A binder that approaches a surface made of exposed hydrocarbon, open backbone and scattered charges faces a problem of exchange. Nonpolar groups can profit from leaving water, whereas polar groups that leave it need new partners in return. The site studied here, on a STAS/SEC14 domain-containing protein from Cytophagales, posed that problem across its loops and neighbouring helices. All structures and binding effects described were computed, and none was measured.

The target had this sequence: MIQFQNEFVTAELTNDSTAILLTWKGFIPSASYRDALDKSLEIAKKHKIKNWVSDIRLMKVLGIKDQEWAGTEWVTKAVSSGCYRKQGVIMSEDVFGQASAKNILISVQNQQIEIQNFTKLEEAKKWLS

The starting design, a minibinder of 87 residues, had this one: MPNFFLFTPAILEAPDGRRYDVHAITQRRGILALEMEREDYEELKRSGPVSVTVTTEDGIRLEAEIVDFFADDESRFAEVRVLRRLN

Each round tested one change against the working design, the best found up to that point, and only a predicted improvement was carried forward.

In the first round the binder was changed from D to L at position 72, in its fifth strand. The predicted outcome was a decline in binding. The aspartate had rested against target F27 and P29 and formed a hydrogen bond with the backbone of target S30. Leucine reached target F27 and I28 but could not make that bond. Binder D73 took up a bond to the same backbone, apparently without making good the loss, and D72 was retained.

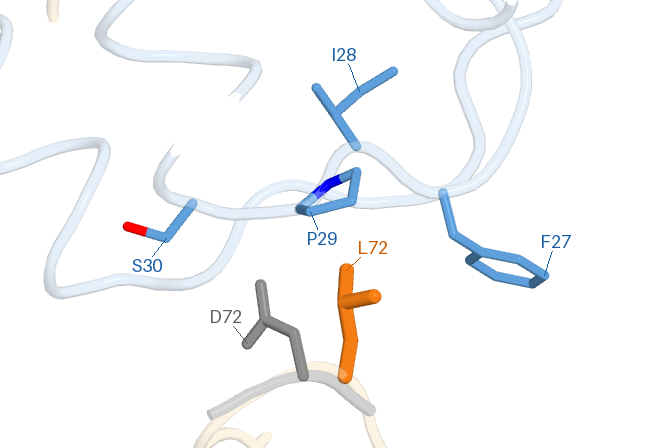
D to L at binder position 72, beside target F27, I28, P29 and S30, with the old side chain gray, the new one orange and target residues blue. Dashes in these pictures mark polar contacts in a single prediction; the discussion ignores those that don't recur across predictions.

The next change, F to Y at position 70 in the same strand, seemed not to matter for predicted binding. The phenylalanine had lain against target F27, K60 and V61, and tyrosine kept F27 and K60 while losing V61. The added hydroxyl was evidently tolerated but offered no advantage, so phenylalanine stayed.

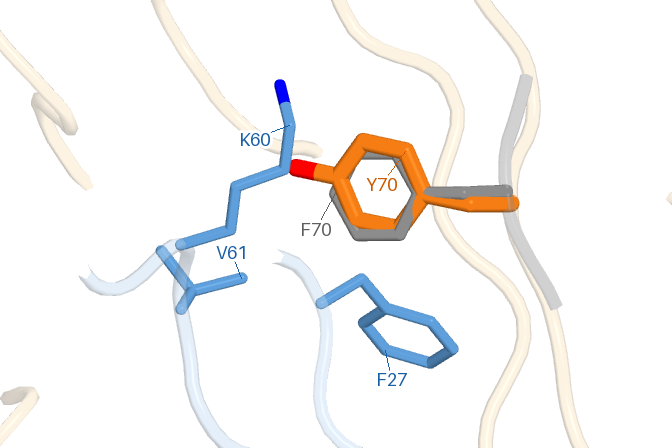
F to Y at binder position 70, with target F27, K60 and V61.

If R were changed to N at position 29, in a binder loop, binding would probably be unaffected, according to the model. Arginine had formed a salt bridge and a backbone hydrogen bond with target D94, whereas asparagine found no lasting partner. The ion pair may have earned little more than it cost to draw its charges out of water, or a new bond from binder Q27 to the backbone of target K60 may have compensated. R29 was left in place.

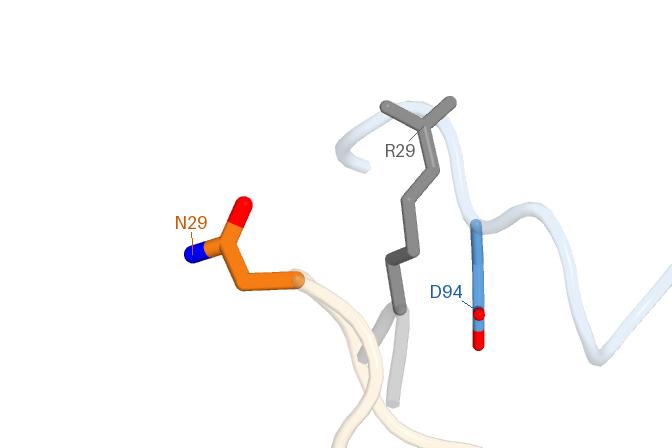
R to N at binder position 29, with target D94.

A change was then made in the fifth strand: A to G at position 71. The predicted outcome was an improvement, and this became the working design. Both residues only grazed target F27, and the neighbouring binder D72 lost its contact with target P29, so the contacts offered no clear explanation. Glycine permits backbone angles that other residues resist, and it may have let this segment settle more comfortably.

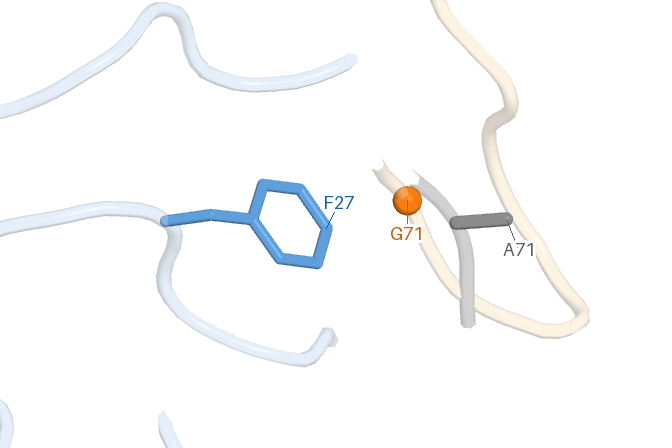
A to G at binder position 71, near target F27.

Changing E to Y at position 35, in the third strand, seemed to hurt predicted binding. The glutamate had both touched target I64 and formed a hydrogen bond with its backbone. Tyrosine preserved the touch but not the bond, and was rejected. Since I64 lay at the start of a helix, where backbone amides lack partners, a carboxylate was plausibly the better complement.

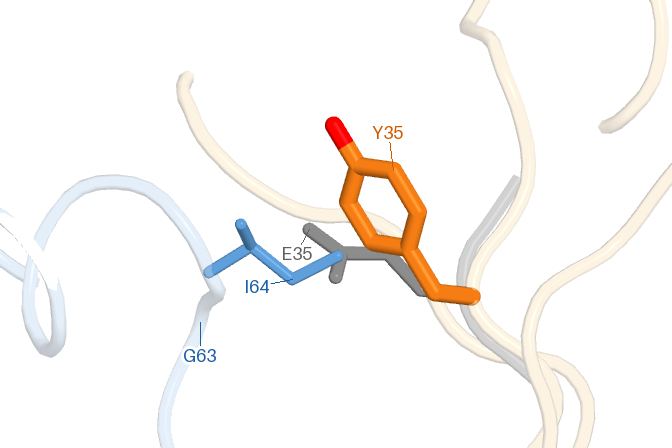
E to Y at binder position 35, with target G63 and I64.

Were F changed to Y at position 77, in the sixth strand, the model indicated that binding would be severely compromised. Either ring lay against target F27 and V61, but with tyrosine, binder H23 and E35 lost their packing against target I64, and binder Q27 lost its hydrogen bond to the backbone of target V61. The hydroxyl tolerated at position 70 apparently had no room here and displaced its surroundings. Phenylalanine was kept.

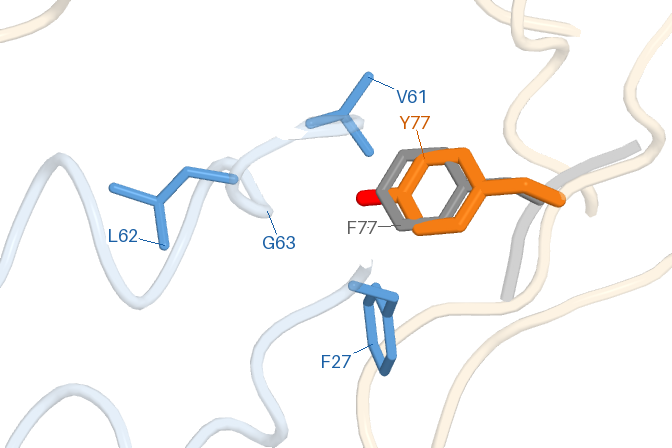
F to Y at binder position 77, with target F27, V61, L62 and G63.

The following round changed F to R at position 4, in the binder's N-terminal loop. The predicted outcome was essentially no change. Phenylalanine had met target Q87 and V89 and made a backbone hydrogen bond with target Q67, while arginine merely brushed target Q67 and I104. Farther away, binder E74 gained a salt bridge with target K65. The aromatic contacts appeared dispensable, but with nothing gained overall the change was dropped.

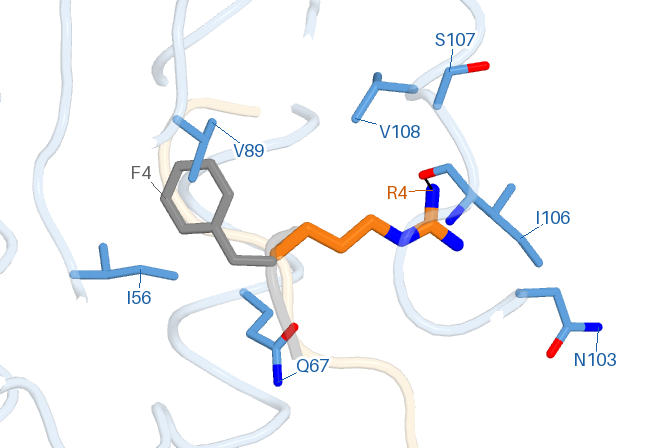
F to R at binder position 4, with target residues including I56, Q67 and V89.

A change from E to I at position 74, in the loop between the fifth and sixth strands, seemed to help predicted binding, and it joined G71 in the working design. Glutamate had touched target S30, and isoleucine reached target K65 as well. Binder E35 also came against target G63, although binder Q27 lost its bond to the backbone of target V61. Lysine carries a hydrocarbon stem beneath its charge, and covering that stem may have been more useful than offering it an acid.

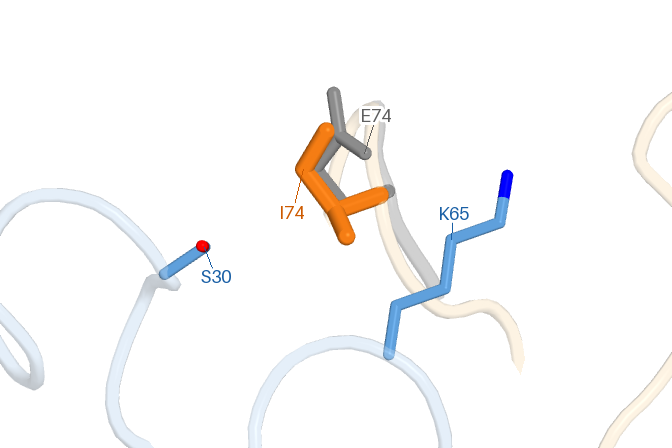
E to I at binder position 74, with target S30 and K65.

If G were changed to E at position 71, the prediction was that binding would probably suffer. Like glycine, glutamate had only marginal contact with target F27. Its neighbour, binder D72, now pressed against target P29 and S30 and came near the like charge of target D66, while binder F7 and I25 lost contact with target V61. The harm thus seemed to be indirect, and glycine remained.

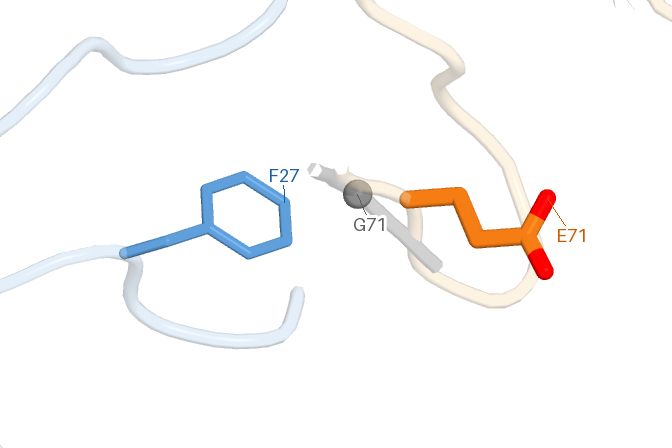
G to E at binder position 71, near target F27.

Position 74 was then changed from I to L, and the predicted outcome was about the same binding. Leucine met target S30 and K65 just as isoleucine had. The site appeared to accept an aliphatic group of this size regardless of where it branched. The working design kept isoleucine.

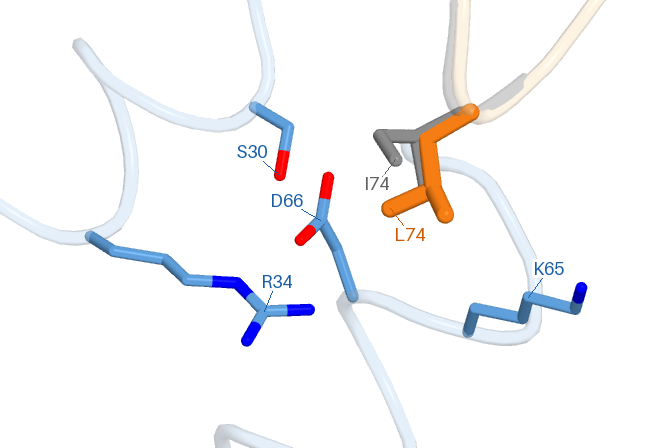
I to L at binder position 74, with target S30, R34, K65 and D66.

The change from S to K at position 75, in the sixth strand, seemed to weaken binding in the model and was discarded. Serine had scarcely reached target F27 and G63. Lysine lay against both, formed hydrogen bonds with target S30 and the backbone of target I28, and made a salt bridge with target D66. However, binder F7, Q27 and A33 all lost their packing against target V61. The new polar bonds may have failed to repay the dehydration of the lysine and the disturbance around that valine.

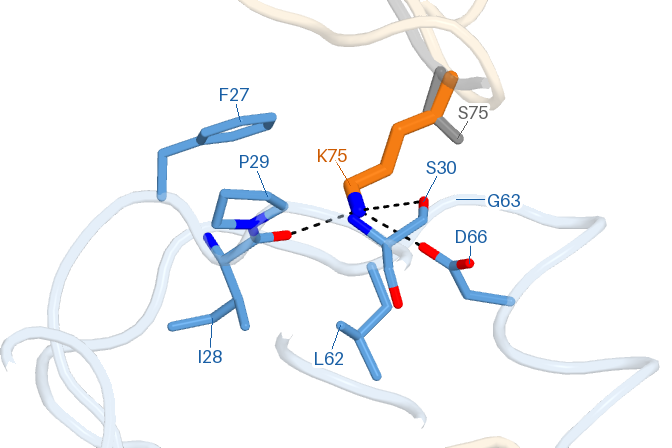
S to K at binder position 75, with target residues including F27, I28, S30, G63 and D66.

With D changed to N at position 72, binding would probably be greatly impaired, the prediction indicated. Asparagine is nearly the same size as aspartate and still touched target F27, but the hydrogen bond to the backbone of target S30 disappeared, as it had with leucine. S30 lay at the start of a helix, so a charged acceptor may have suited it much better than a neutral amide. The contacts did not explain why the loss was so large. Aspartate was retained.

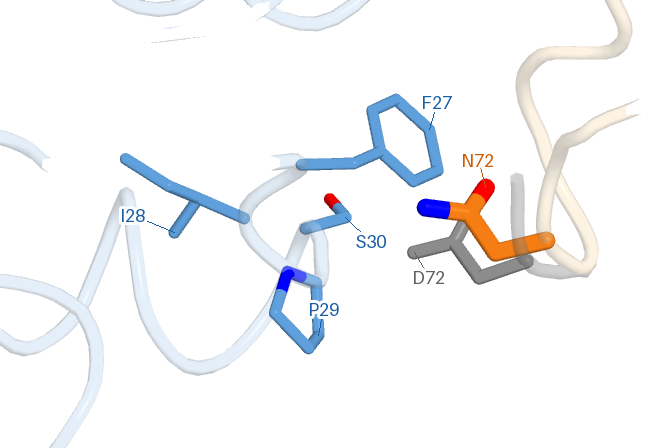
D to N at binder position 72, with target F27, I28, P29 and S30.

The change from F to Y at position 77 was made again, now in the presence of binder G71 and I74. The predicted outcome was once more a steep decline. The ring kept target F27 and V61 but lost G63, binder H23 parted from target I64, and binder E35 lost its bond to the I64 backbone. Disruption near I64 in both settings suggested a close fit around the phenylalanine, which stayed.

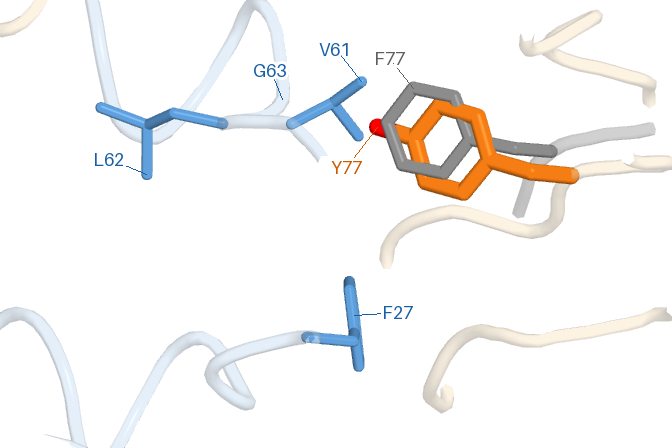
F to Y at binder position 77, with target F27, V61, L62 and G63.

Changing I to F at position 74 appeared to hurt predicted binding. Phenylalanine still touched target S30 but lost target K65, which both isoleucine and leucine had reached. Nonpolar character alone was therefore probably insufficient, with a branched chain fitting against the lysine better than a flat ring. Isoleucine was kept.

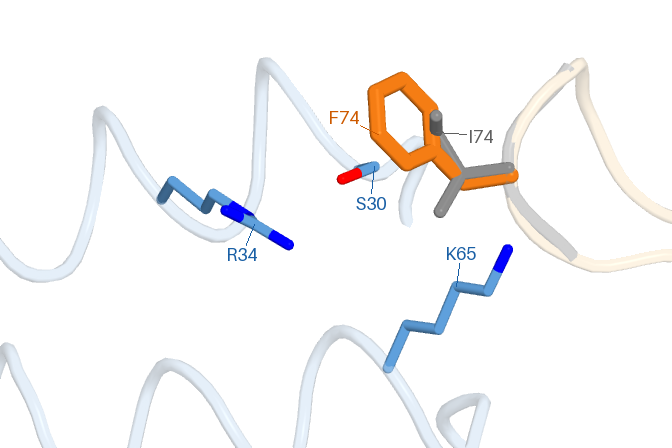
I to F at binder position 74, with target S30, R34 and K65.

If F were changed to V at position 5, in the N-terminal loop, modelled binding would probably be compromised. The phenylalanine had nestled among target I56, M59, V61, L62 and Q67, with a backbone hydrogen bond to Q67. Valine gave up all of this and touched target A99 instead. It was presumably too small to fill that largely nonpolar hollow and hold the loop there, and the change was rejected.

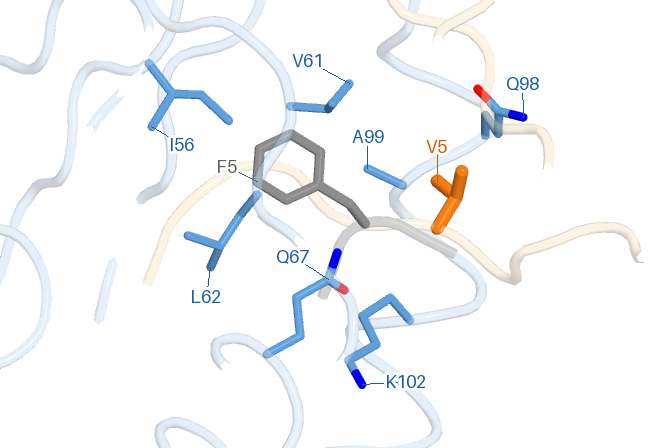
F to V at binder position 5, with target residues including I56, V61, L62, Q67 and A99.

Next door in the same loop, the binder was changed from L to I at position 6. The predicted outcome was no appreciable difference. Leucine had had no consistent contact with the target, and isoleucine gained one with target K102. That contact was probably too peripheral to matter, and leucine remained.

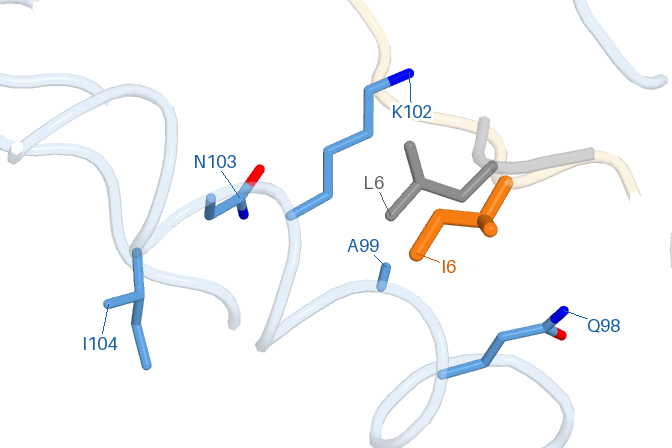
L to I at binder position 6, with target residues including Q98, A99 and K102.

The change from E to F at position 35 seemed to do serious harm to predicted binding, and was not adopted. Glutamate had fitted against target G63 and I64 while bonding to the I64 backbone. Phenylalanine made no sustained contact at all, and binder H23 and F77 lost target I64 and G63 respectively. Both aromatic replacements had thus forfeited the backbone bond, and the greater damage here may have reflected the loss of the packing that tyrosine had preserved.

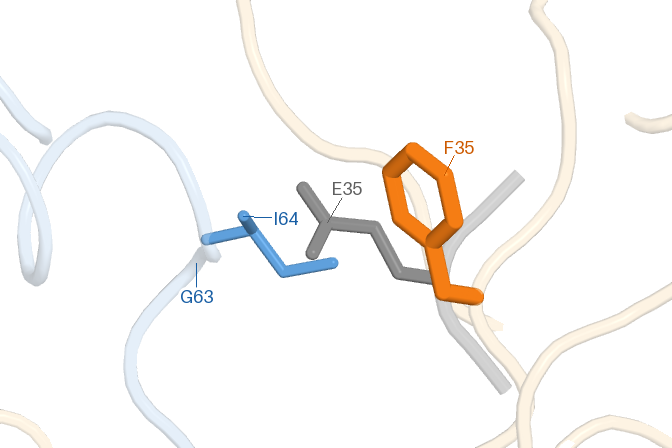
E to F at binder position 35, with target G63 and I64.

Were G changed back to A at position 71, binding would be expected to weaken. Contact with target F27 remained slight, but as with glutamate, binder D72 moved against target P29 and S30 and toward the negative charge of target D66, while binder I25 lost target V61. That a methyl group sufficed suggested that the mere presence of a side chain altered how the segment sat. Glycine stayed.

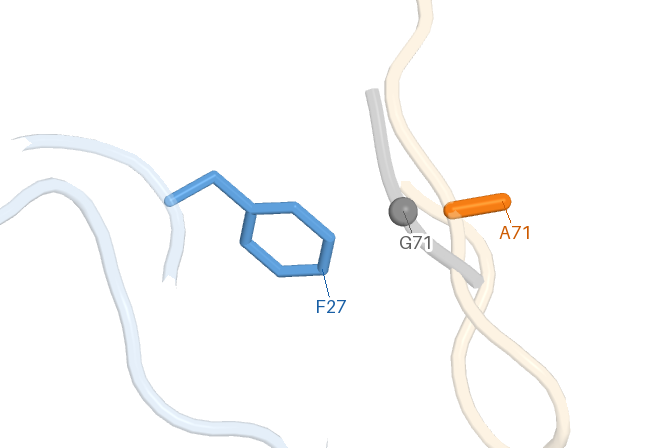
G to A at binder position 71, near target F27.

Another change was made in the sixth strand: E to Y at position 79. The predicted outcome was a decline. A salt bridge with target K60 gave way to simple packing against the lysine, and binder I25 and Q27 lost contact with target V61. New contacts elsewhere, including a bond from binder Q27 to the backbone of target M59, evidently did not compensate. The ion pair may have helped to align the binder over this loop, and glutamate was kept.

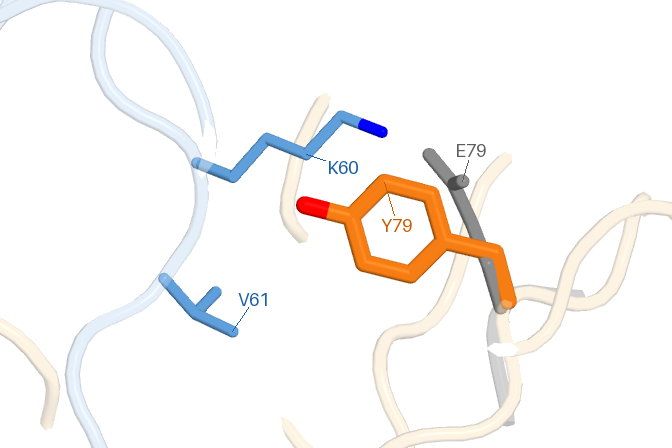
E to Y at binder position 79, with target K60 and V61.

The best design overall carried two changes, A to G at position 71 and E to I at position 74. It was predicted to bind far better than the starting design, and its interface was modelled with confidence.

Its sequence was: MPNFFLFTPAILEAPDGRRYDVHAITQRRGILALEMEREDYEELKRSGPVSVTVTTEDGIRLEAEIVDFFGDDISRFAEVRVLRRLN

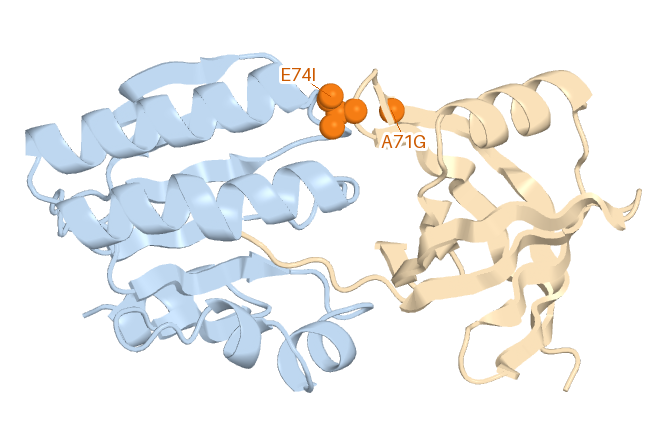
The final complex, with the target pale blue, the binder pale orange and the side chains that differ from the start shown as orange spheres.

Taken together, the predictions favored a binder that closely covered target F27 and the stretch from K60 to I64. Binder F5, F7, I25, Q27, A33, F70 and F77 gathered around target V61, and many of the unfavorable changes loosened that cluster. Position 5 appeared to need a large nonpolar side chain and position 77 a phenyl ring without a hydroxyl, whereas position 70 accepted either phenylalanine or tyrosine.

Around this core the predictions favored carboxylates in specific places: binder D72 against the backbone of target S30, binder E35 against the backbone of target I64, and binder E79 paired with target K60. They also favored glycine at position 71 and a branched aliphatic residue, isoleucine or leucine, at position 74 beside target K65. The changes tried at binder positions 4, 6 and 29 mattered little.

The choices to avoid, by the same predictions, were neutral replacements for those acids, a side chain at position 71, an aromatic ring at 74 and a lysine at 75. Added contacts were no guarantee of better predicted binding, particularly when they came at the expense of the fit around target V61 and I64.